Mutating a minibinder against a Saccharibacillus acetyltransferase

The binder covered an exposed strand edge on a putative acetyltransferase from Saccharibacillus, along with the hydrophobic side chains, helices and loops around it, including one loop rich in glycine. All structures and binding outcomes described here were computed, not measured.

Target sequence: MNQKASGRADYAIRDEIEGDAGRLIELFGQLGYPVSEEELSLRLTALRRREDYAIRVAERDRKLIGMIAFHSEMALLQPTCEVRVMALVVAEQERGSGIGGRLLAEAEDWARDRNASYMRLNSGIREERSKAHIFYRSRGYDSGSIGFSKKLRTDSERQSAKSE

Starting binder, 79 residues: GIELPVESLEDLERPEKFAIESYELIGENEDLDAYFARVRPKDSDAQWFAVLYVDKETGELRGFSLYDDDGEILMIIDR

Predicted starting complex, target first:
């Protein structure tokens, strides 16, 4: 049980919990993004109490190999809700494993459960047309606005597709 | 390589980890410019890429997504 093939579904995605901060710092540090453990711990404690924020970690053999942080936003003057990804990190040794996609799917499922209309990647670029998609489409990514976005459809909307 | 606003990169990445080898503007909205950048980890010959979101008024990097040479996502940061 001590050796596992790359790309195996032998890891678990779970909620972030108290005590994860140090391992999250290690994860961010692998890709050169320094984060203060003290500041991260304080923010994790605050965010853990909020219903509109969620942080998921991927854990294999008691090591964190990925994380995603996301939150829902509601507009006061529009009846829309969207979920934005605040951070996503995949451990360097896990490249090619598909963990990034699974972490995104976790956030998408969370968003659907809350009837969010959209998933957004990266801040501030939600509704703009983008000229970047040629490169991304040639490599298998969705195109659309600048950055990445996905319109989420509920089962009801899928069954009522003629009205869309 | 081609320079982006250096201050923005120094705020997010330590320069000793990555080199931006080239970039081009690929999109924009009212507040942000989006650049496609070819990026090299300084300890490697790997050819990664990033999408960088830069504030039009301040030149600061507001966020980025980073991908390895196979197109797997490695990091998203949204400031």
């Amino acid at each position: 049980m001590n050796q596992k093939a790359s790309g195996r579904a032998d890891y678990a995605i779970r909620d972030e919990i108290e005590g994860d901060a140090g391992r999250l710092i290690e994860l961010f540090g692998q890709l050169g993004y320094p984060v203060s453990e003290e500041e991260l711990s304080l923010r994790l404690t605050a965010l853990r109490r909020r219903e509109d924020y969620a942080i998921r970690v991927a854990e294999r053999d008691r090591k964190l190999i990925g994380m995603i942080a996301f939150h829902s936003e509601m507009a006061l003057l529009q009846p829309t809700c969207e979920v934005r990804v605040m951070a996503l990190v995949v451990a360097e040794q896990e490249r090619g494993s598909g963990i990034g996609g699974r972490l995104l799917a976790e956030a998408e499922d969370w968003a659907r459960d809350r009837n969010a209309s959209y998933m957004r990647l990266n801040s501030g670029i939600r509704e703009e047309r983008s000229k970047a998609h040629i490169f991304y489409r040639s490599r298998g990514y969705d195109s659309g606005s600048i950055g990445f976005s996905k319109k989420l459809r509920t089962d009801s909307e899928r069954q009522s597709a003629k009205s869309e | 390589g081609i320079e982006l606003p250096v201050e923005s990169l120094e705020d997010l990445e330590r320069p000793e980890k990555f080199a931006i080898e080239s970039y081009e503007l690929i999109g924009e909205n009212e507040d942000l410019d989006a650049y496609f950048a070819r990026v090299r980890p300084k300890d490697s010959d790997a050819q990664w890429f990033a999408v960088l979101y830069v504030d039009k008024e301040t030149g600061e990097l507001r966020g980025f997504s980073l991908y390895d040479d196979d197109g797997e996502i490695l990091m998203i940061i949204d400031r």

The binder's fifth strand paired with that edge, with L74, I76 and D78 making backbone hydrogen bonds to target V90, L88 and M86. This design began as the current lead, and each round's mutations were carried forward only if they improved on it.

Round 1 combined K17E, F64V and E72N. The original residues made only glancing contacts: K17 with target Q30, F64 with target N122, and E72 with target G96 and G98. The variant was expected to be a much weaker binder. It could not be placed reliably on the target, so contacts could not explain the loss.

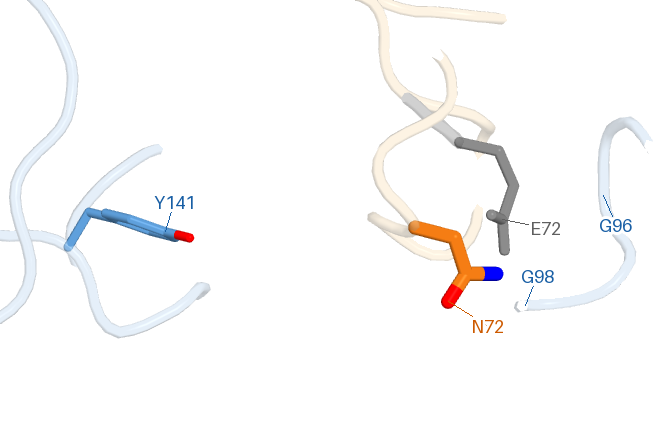
E72N near target G96, G98 and Y141, with the old side chain gray, the new one orange and target residues blue. In every panel, a dashed line is a polar contact in that particular model; a bond that most other predictions lack is treated as absent in the text.

Round 2 tried I26Q, L32I and E72D. In the first two strands, I26 grazed target S130 to A132 and L32 rested on target I125, while E72 lay by the glycine-rich loop. The predicted effect was neutral. In a shifted pose, the Q26 backbone hydrogen-bonded to target R126, I32 met target I146, and D72 bonded to the backbone of target G96. Gains and losses may have cancelled.

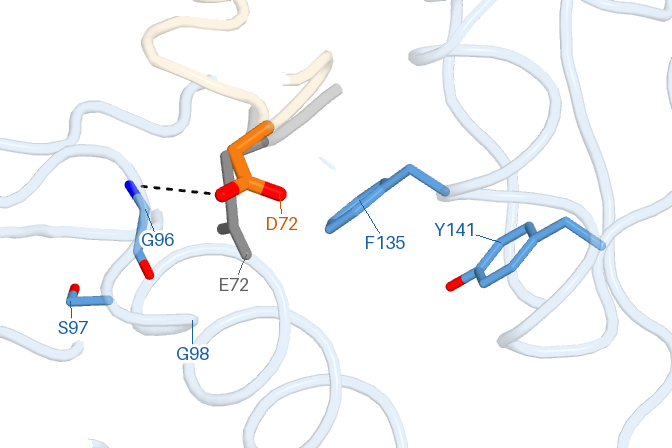
E72D beside target G96, S97 and G98.

Round 3 made W48Q, Y53V and I77F. In the third strand, W48 lay against target R95, and Y53 touched target N122, I125 and I146 and bonded to the G147 backbone. I77 contacted target Y33. Predicted binding stayed about the same. Q48 and V53 gave up most contact, but F77 added target A87 and V89, and binder E72 bonded to the glycine-rich loop, perhaps compensating.

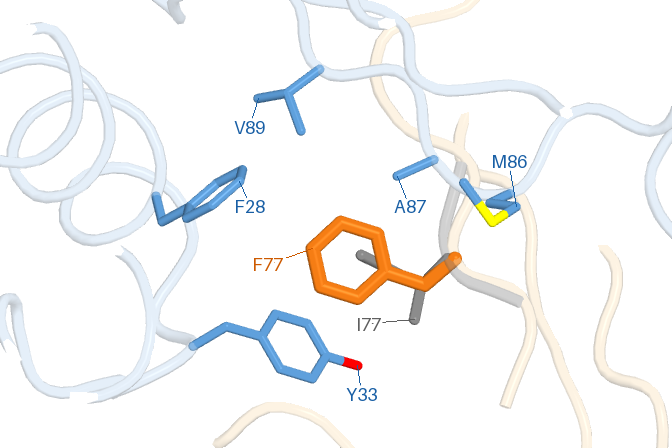
I77F with target Y33, A87 and V89.

Round 4 tested I77V alone, shortening the side chain that touched target Y33. The mutation was computed to be neutral. V77 kept that contact, suggesting some latitude in the size of this hydrophobic residue.

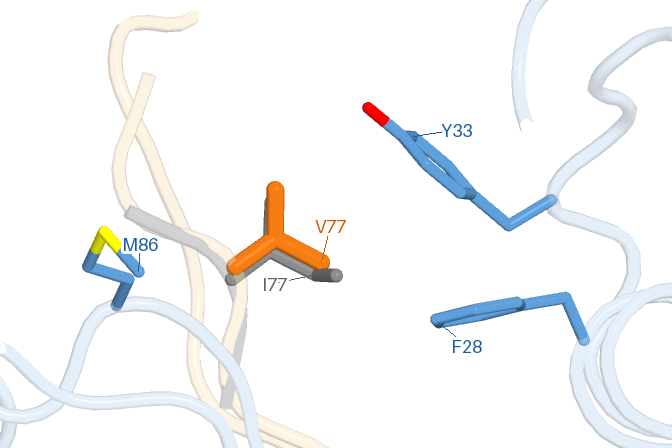
I77V with target F28, Y33 and M86.

Round 5 introduced L12F, I76W and D78T. L12, in the binder's helix, brushed target G32 and Y33. I76 nestled among target V85, L88 and L121, while D78 touched target M86 and N122 and hydrogen-bonded to S123. The set was predicted to diminish binding, and no dependable pose emerged. Tryptophan may have crowded the strand pairing, though its effect was not isolated.

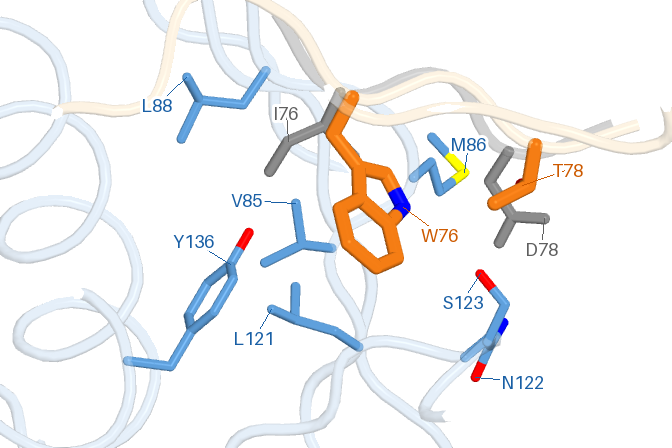
I76W and D78T with target V85, M86, L88, L121 and S123.

Round 6 paired L12E, at the margin near target G32 and Y33, with Y53I, which replaced the ring lying on target N122, I125 and I146. Little change in binding was expected. E12 found no lasting partner, and I53 kept target N122 and I146 but lost the bond to G147. Tyrosine again appeared dispensable here.

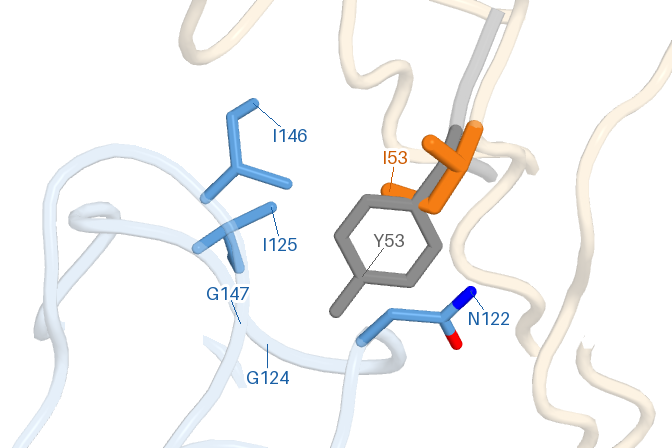
Y53I with target N122, I125, I146 and G147.

Round 7 brought Y53E, L74Y and D78N. Y53 and D78 both contacted the target loop around N122, and L74 leaned on target R95. The combination was predicted to boost binding and became the current lead. E53 hydrogen-bonded to the side chain and backbone of target S123, and Y74 touched target L31, V90 and E92. N78 kept the strand pairing and bonded to the backbones of target V85 and L121. An amide can donate hydrogen bonds to backbone carbonyls where aspartate cannot, a plausible advantage, but no single mutation could be credited.

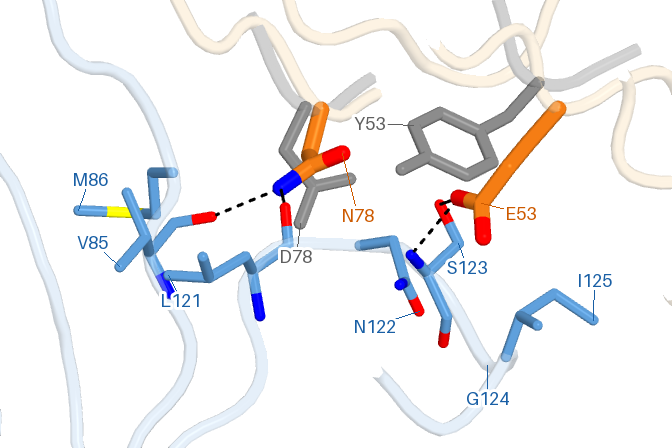
D78N and Y53E with target V85, L121, S123 and I125.

Round 8 made F49Y at a third-strand position with no persistent target contact in the current lead. Computed binding was essentially unchanged. Y49 made no such contact either, so the added hydroxyl probably had nothing to engage.

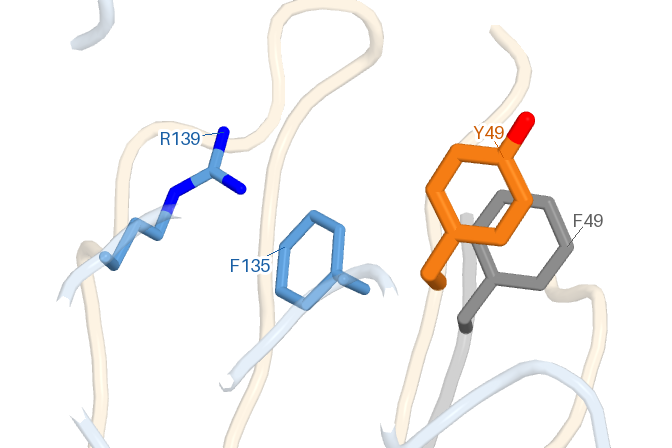
F49Y with target F135 and R139.

Round 9 combined E13L, I26P and I77M. E13, in the helix, skimmed target G32, I26 touched target S130, and I77 sat against target Y33. The predicted effect was strongly negative, with no trustworthy pose to inspect. Proline lacks a backbone NH and may have disrupted the first strand, although the other mutations could have contributed.

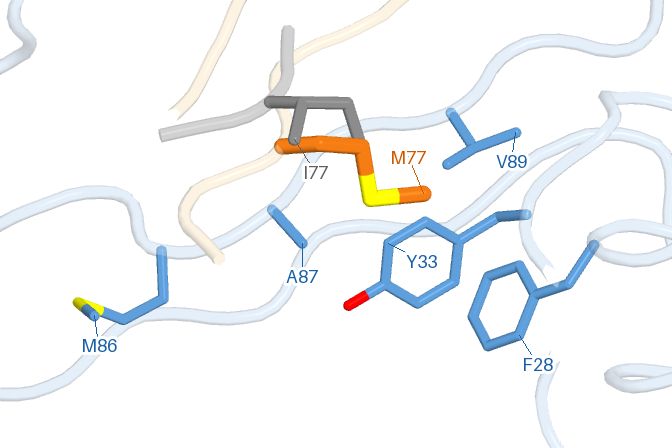
I77M with target F28, Y33 and A87.

Round 10 tried Y67F and I73W. Y67, in the fourth strand, had no stable target contact, whereas loop residue I73 fitted against target L88, G100 and L104. The pair was computed to be unfavorable. F67 met target F148, and W73 left target L88 and G100 for L121 and I146 to F148. Binder E72 also lost its bonds to target G100 and G101, while gaining one to G98. The bulky indole may have displaced the binder's loop.

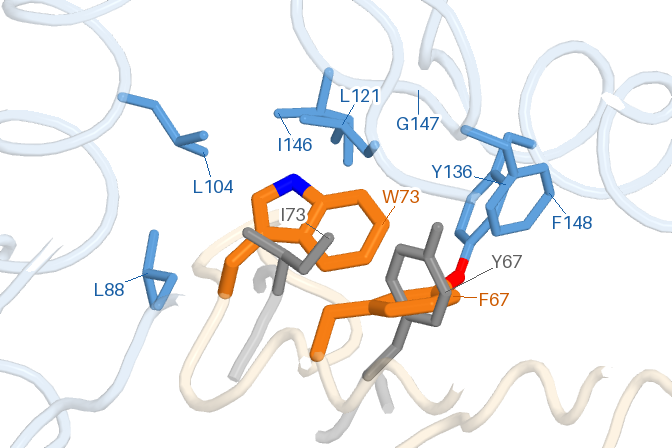
I73W and Y67F with target L88, L104, L121 and F148.

Round 11 introduced E16N in the helix and D33Y in the second strand, where neither original residue consistently touched the target. The variant was expected to be a stronger binder, and both mutations joined the current lead. N16 only grazed target Q30 and L31, and binder Y33 only brushed target I125, too little to explain the gain. Indirect changes may have helped, as V51 reached target F148 and E72 rearranged its bonds along the glycine-rich loop.

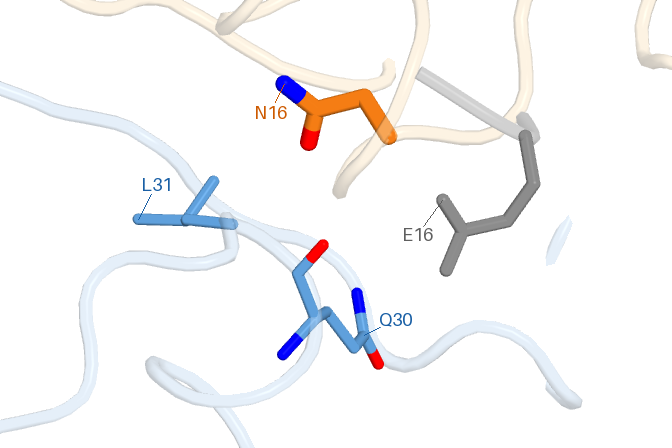
E16N near target Q30 and L31, with the old binder laid onto the new pose.

Round 12 tested Y67W alone, at a residue that by then rested on target Y136. It was predicted to boost binding greatly and was kept in the current lead. W67 lay against target R139, where a broad indole could favorably meet the arginine's chain and positive charge. The binder's helix also engaged: L12 touched target L31, while P15 and N16 contacted target Q30. Part of the benefit may therefore have come from how the whole binder settled.

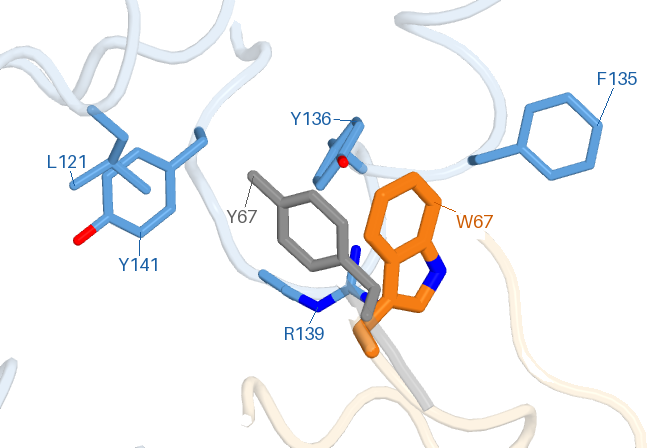
Y67W with target F135, Y136 and R139.

Round 13 made N78E, replacing the amide that bonded to the backbones of target V85, L121 and S123. The mutation was computed to be highly unfavorable. E78 kept the pairing with target M86 and bonded to target N122, but the other backbone bonds vanished, as did the helix's new contacts. A longer, charged side chain with no donor probably suited this backbone-lined site poorly.

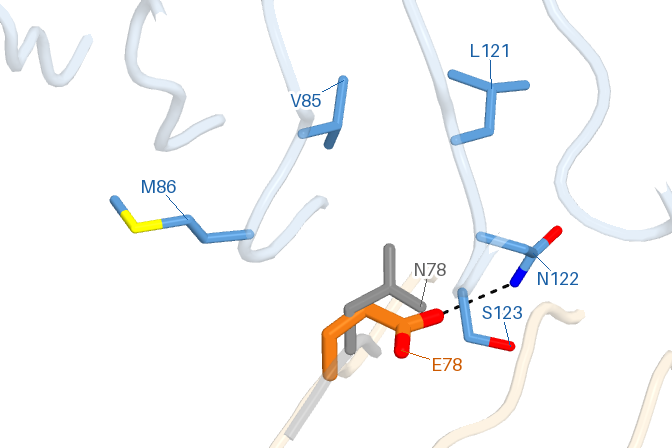
N78E with target V85, M86, L121, N122 and S123.

Round 14 paired L32E with W67F, changing the residues that covered target I125 and R139, respectively. A much weaker binder was expected. E32 held no contact, F67 moved to target F135 and Y136, and the helix lost contacts with target Q30 and L31. Putting a charge by a hydrophobic side chain and shrinking the ring could each have hurt, and this round did not separate them.

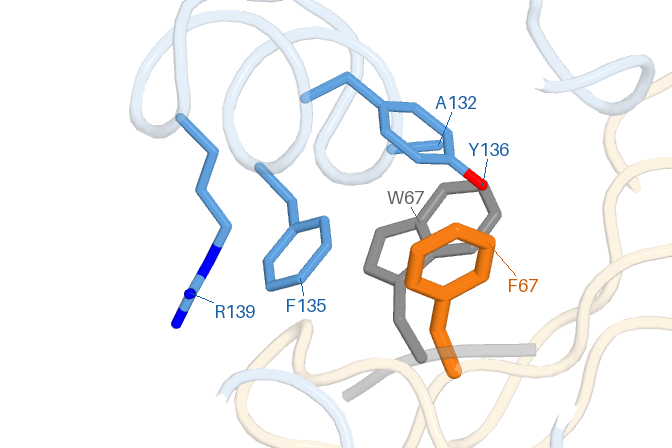
W67F with target F135, Y136 and R139.

Round 15 tested E72Q. E72 lay against target G96 and G98 and hydrogen-bonded to the G98 backbone. The predicted effect was negative. Q72 kept no steady hold on the target, and the pose shifted at the expense of the helix contacts. Since glutamine is similar in size, the loop's backbone NH groups probably preferred a negative charge, consistent with the tolerance of aspartate in round 2.

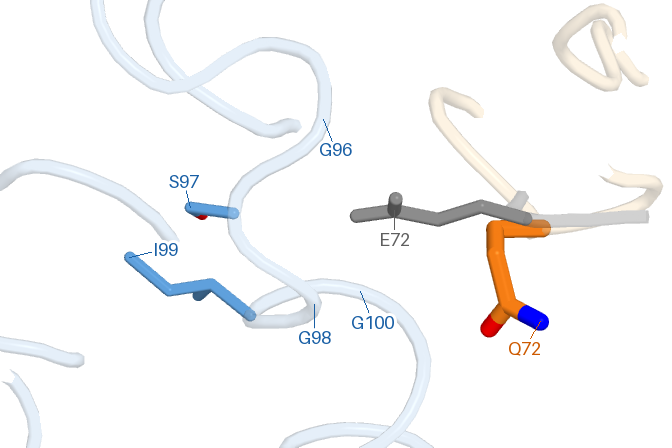
E72Q beside target G96, S97, G98, I99 and G100.

The best design overall came from round 12 and carried E16N, D33Y, Y53E, Y67W, L74Y and D78N. It was expected to be a much stronger binder than the starting design, and its interface was modelled with confidence.

Final binder: GIELPVESLEDLERPNKFAIESYELIGENEDLYAYFARVRPKDSDAQWFAVLEVDKETGELRGFSLWDDDGEIYMIINR

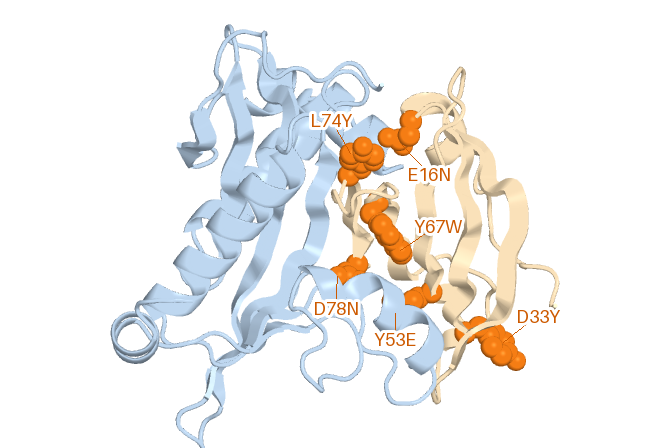
The final complex, with the target pale blue, the binder pale orange and the side chains that differ from the start as orange spheres.

For this target, the predictions favored a binder strand paired through positions 74, 76 and 78 with target V90, L88 and M86. Medium aliphatic side chains at binder 73 and 76 filled the hydrophobic surface around target L88, and a short, neutral amide at 78 satisfied the nearby backbone. Around that core, they favored tryptophan at binder 67 against target R139 and an acidic residue at binder 72 facing the glycine-rich loop. Single mutations gave direct support to the choices at 67, 72 and 78.

Less certain features were a hydrophobic residue at binder 32 over target I125, glutamate at binder 53 by target S123, tyrosine at binder 74, and a helix lying against target Q30 and L31. Binder 49 accepted either phenylalanine or tyrosine, and 77 took hydrophobic residues of several sizes. The predictions argued most directly against glutamate at binder 78 and removing the charge at 72. On evidence from combined mutations only, they also discouraged tryptophan at 73 or 76, proline at 26, glutamate at 32 and phenylalanine in place of W67.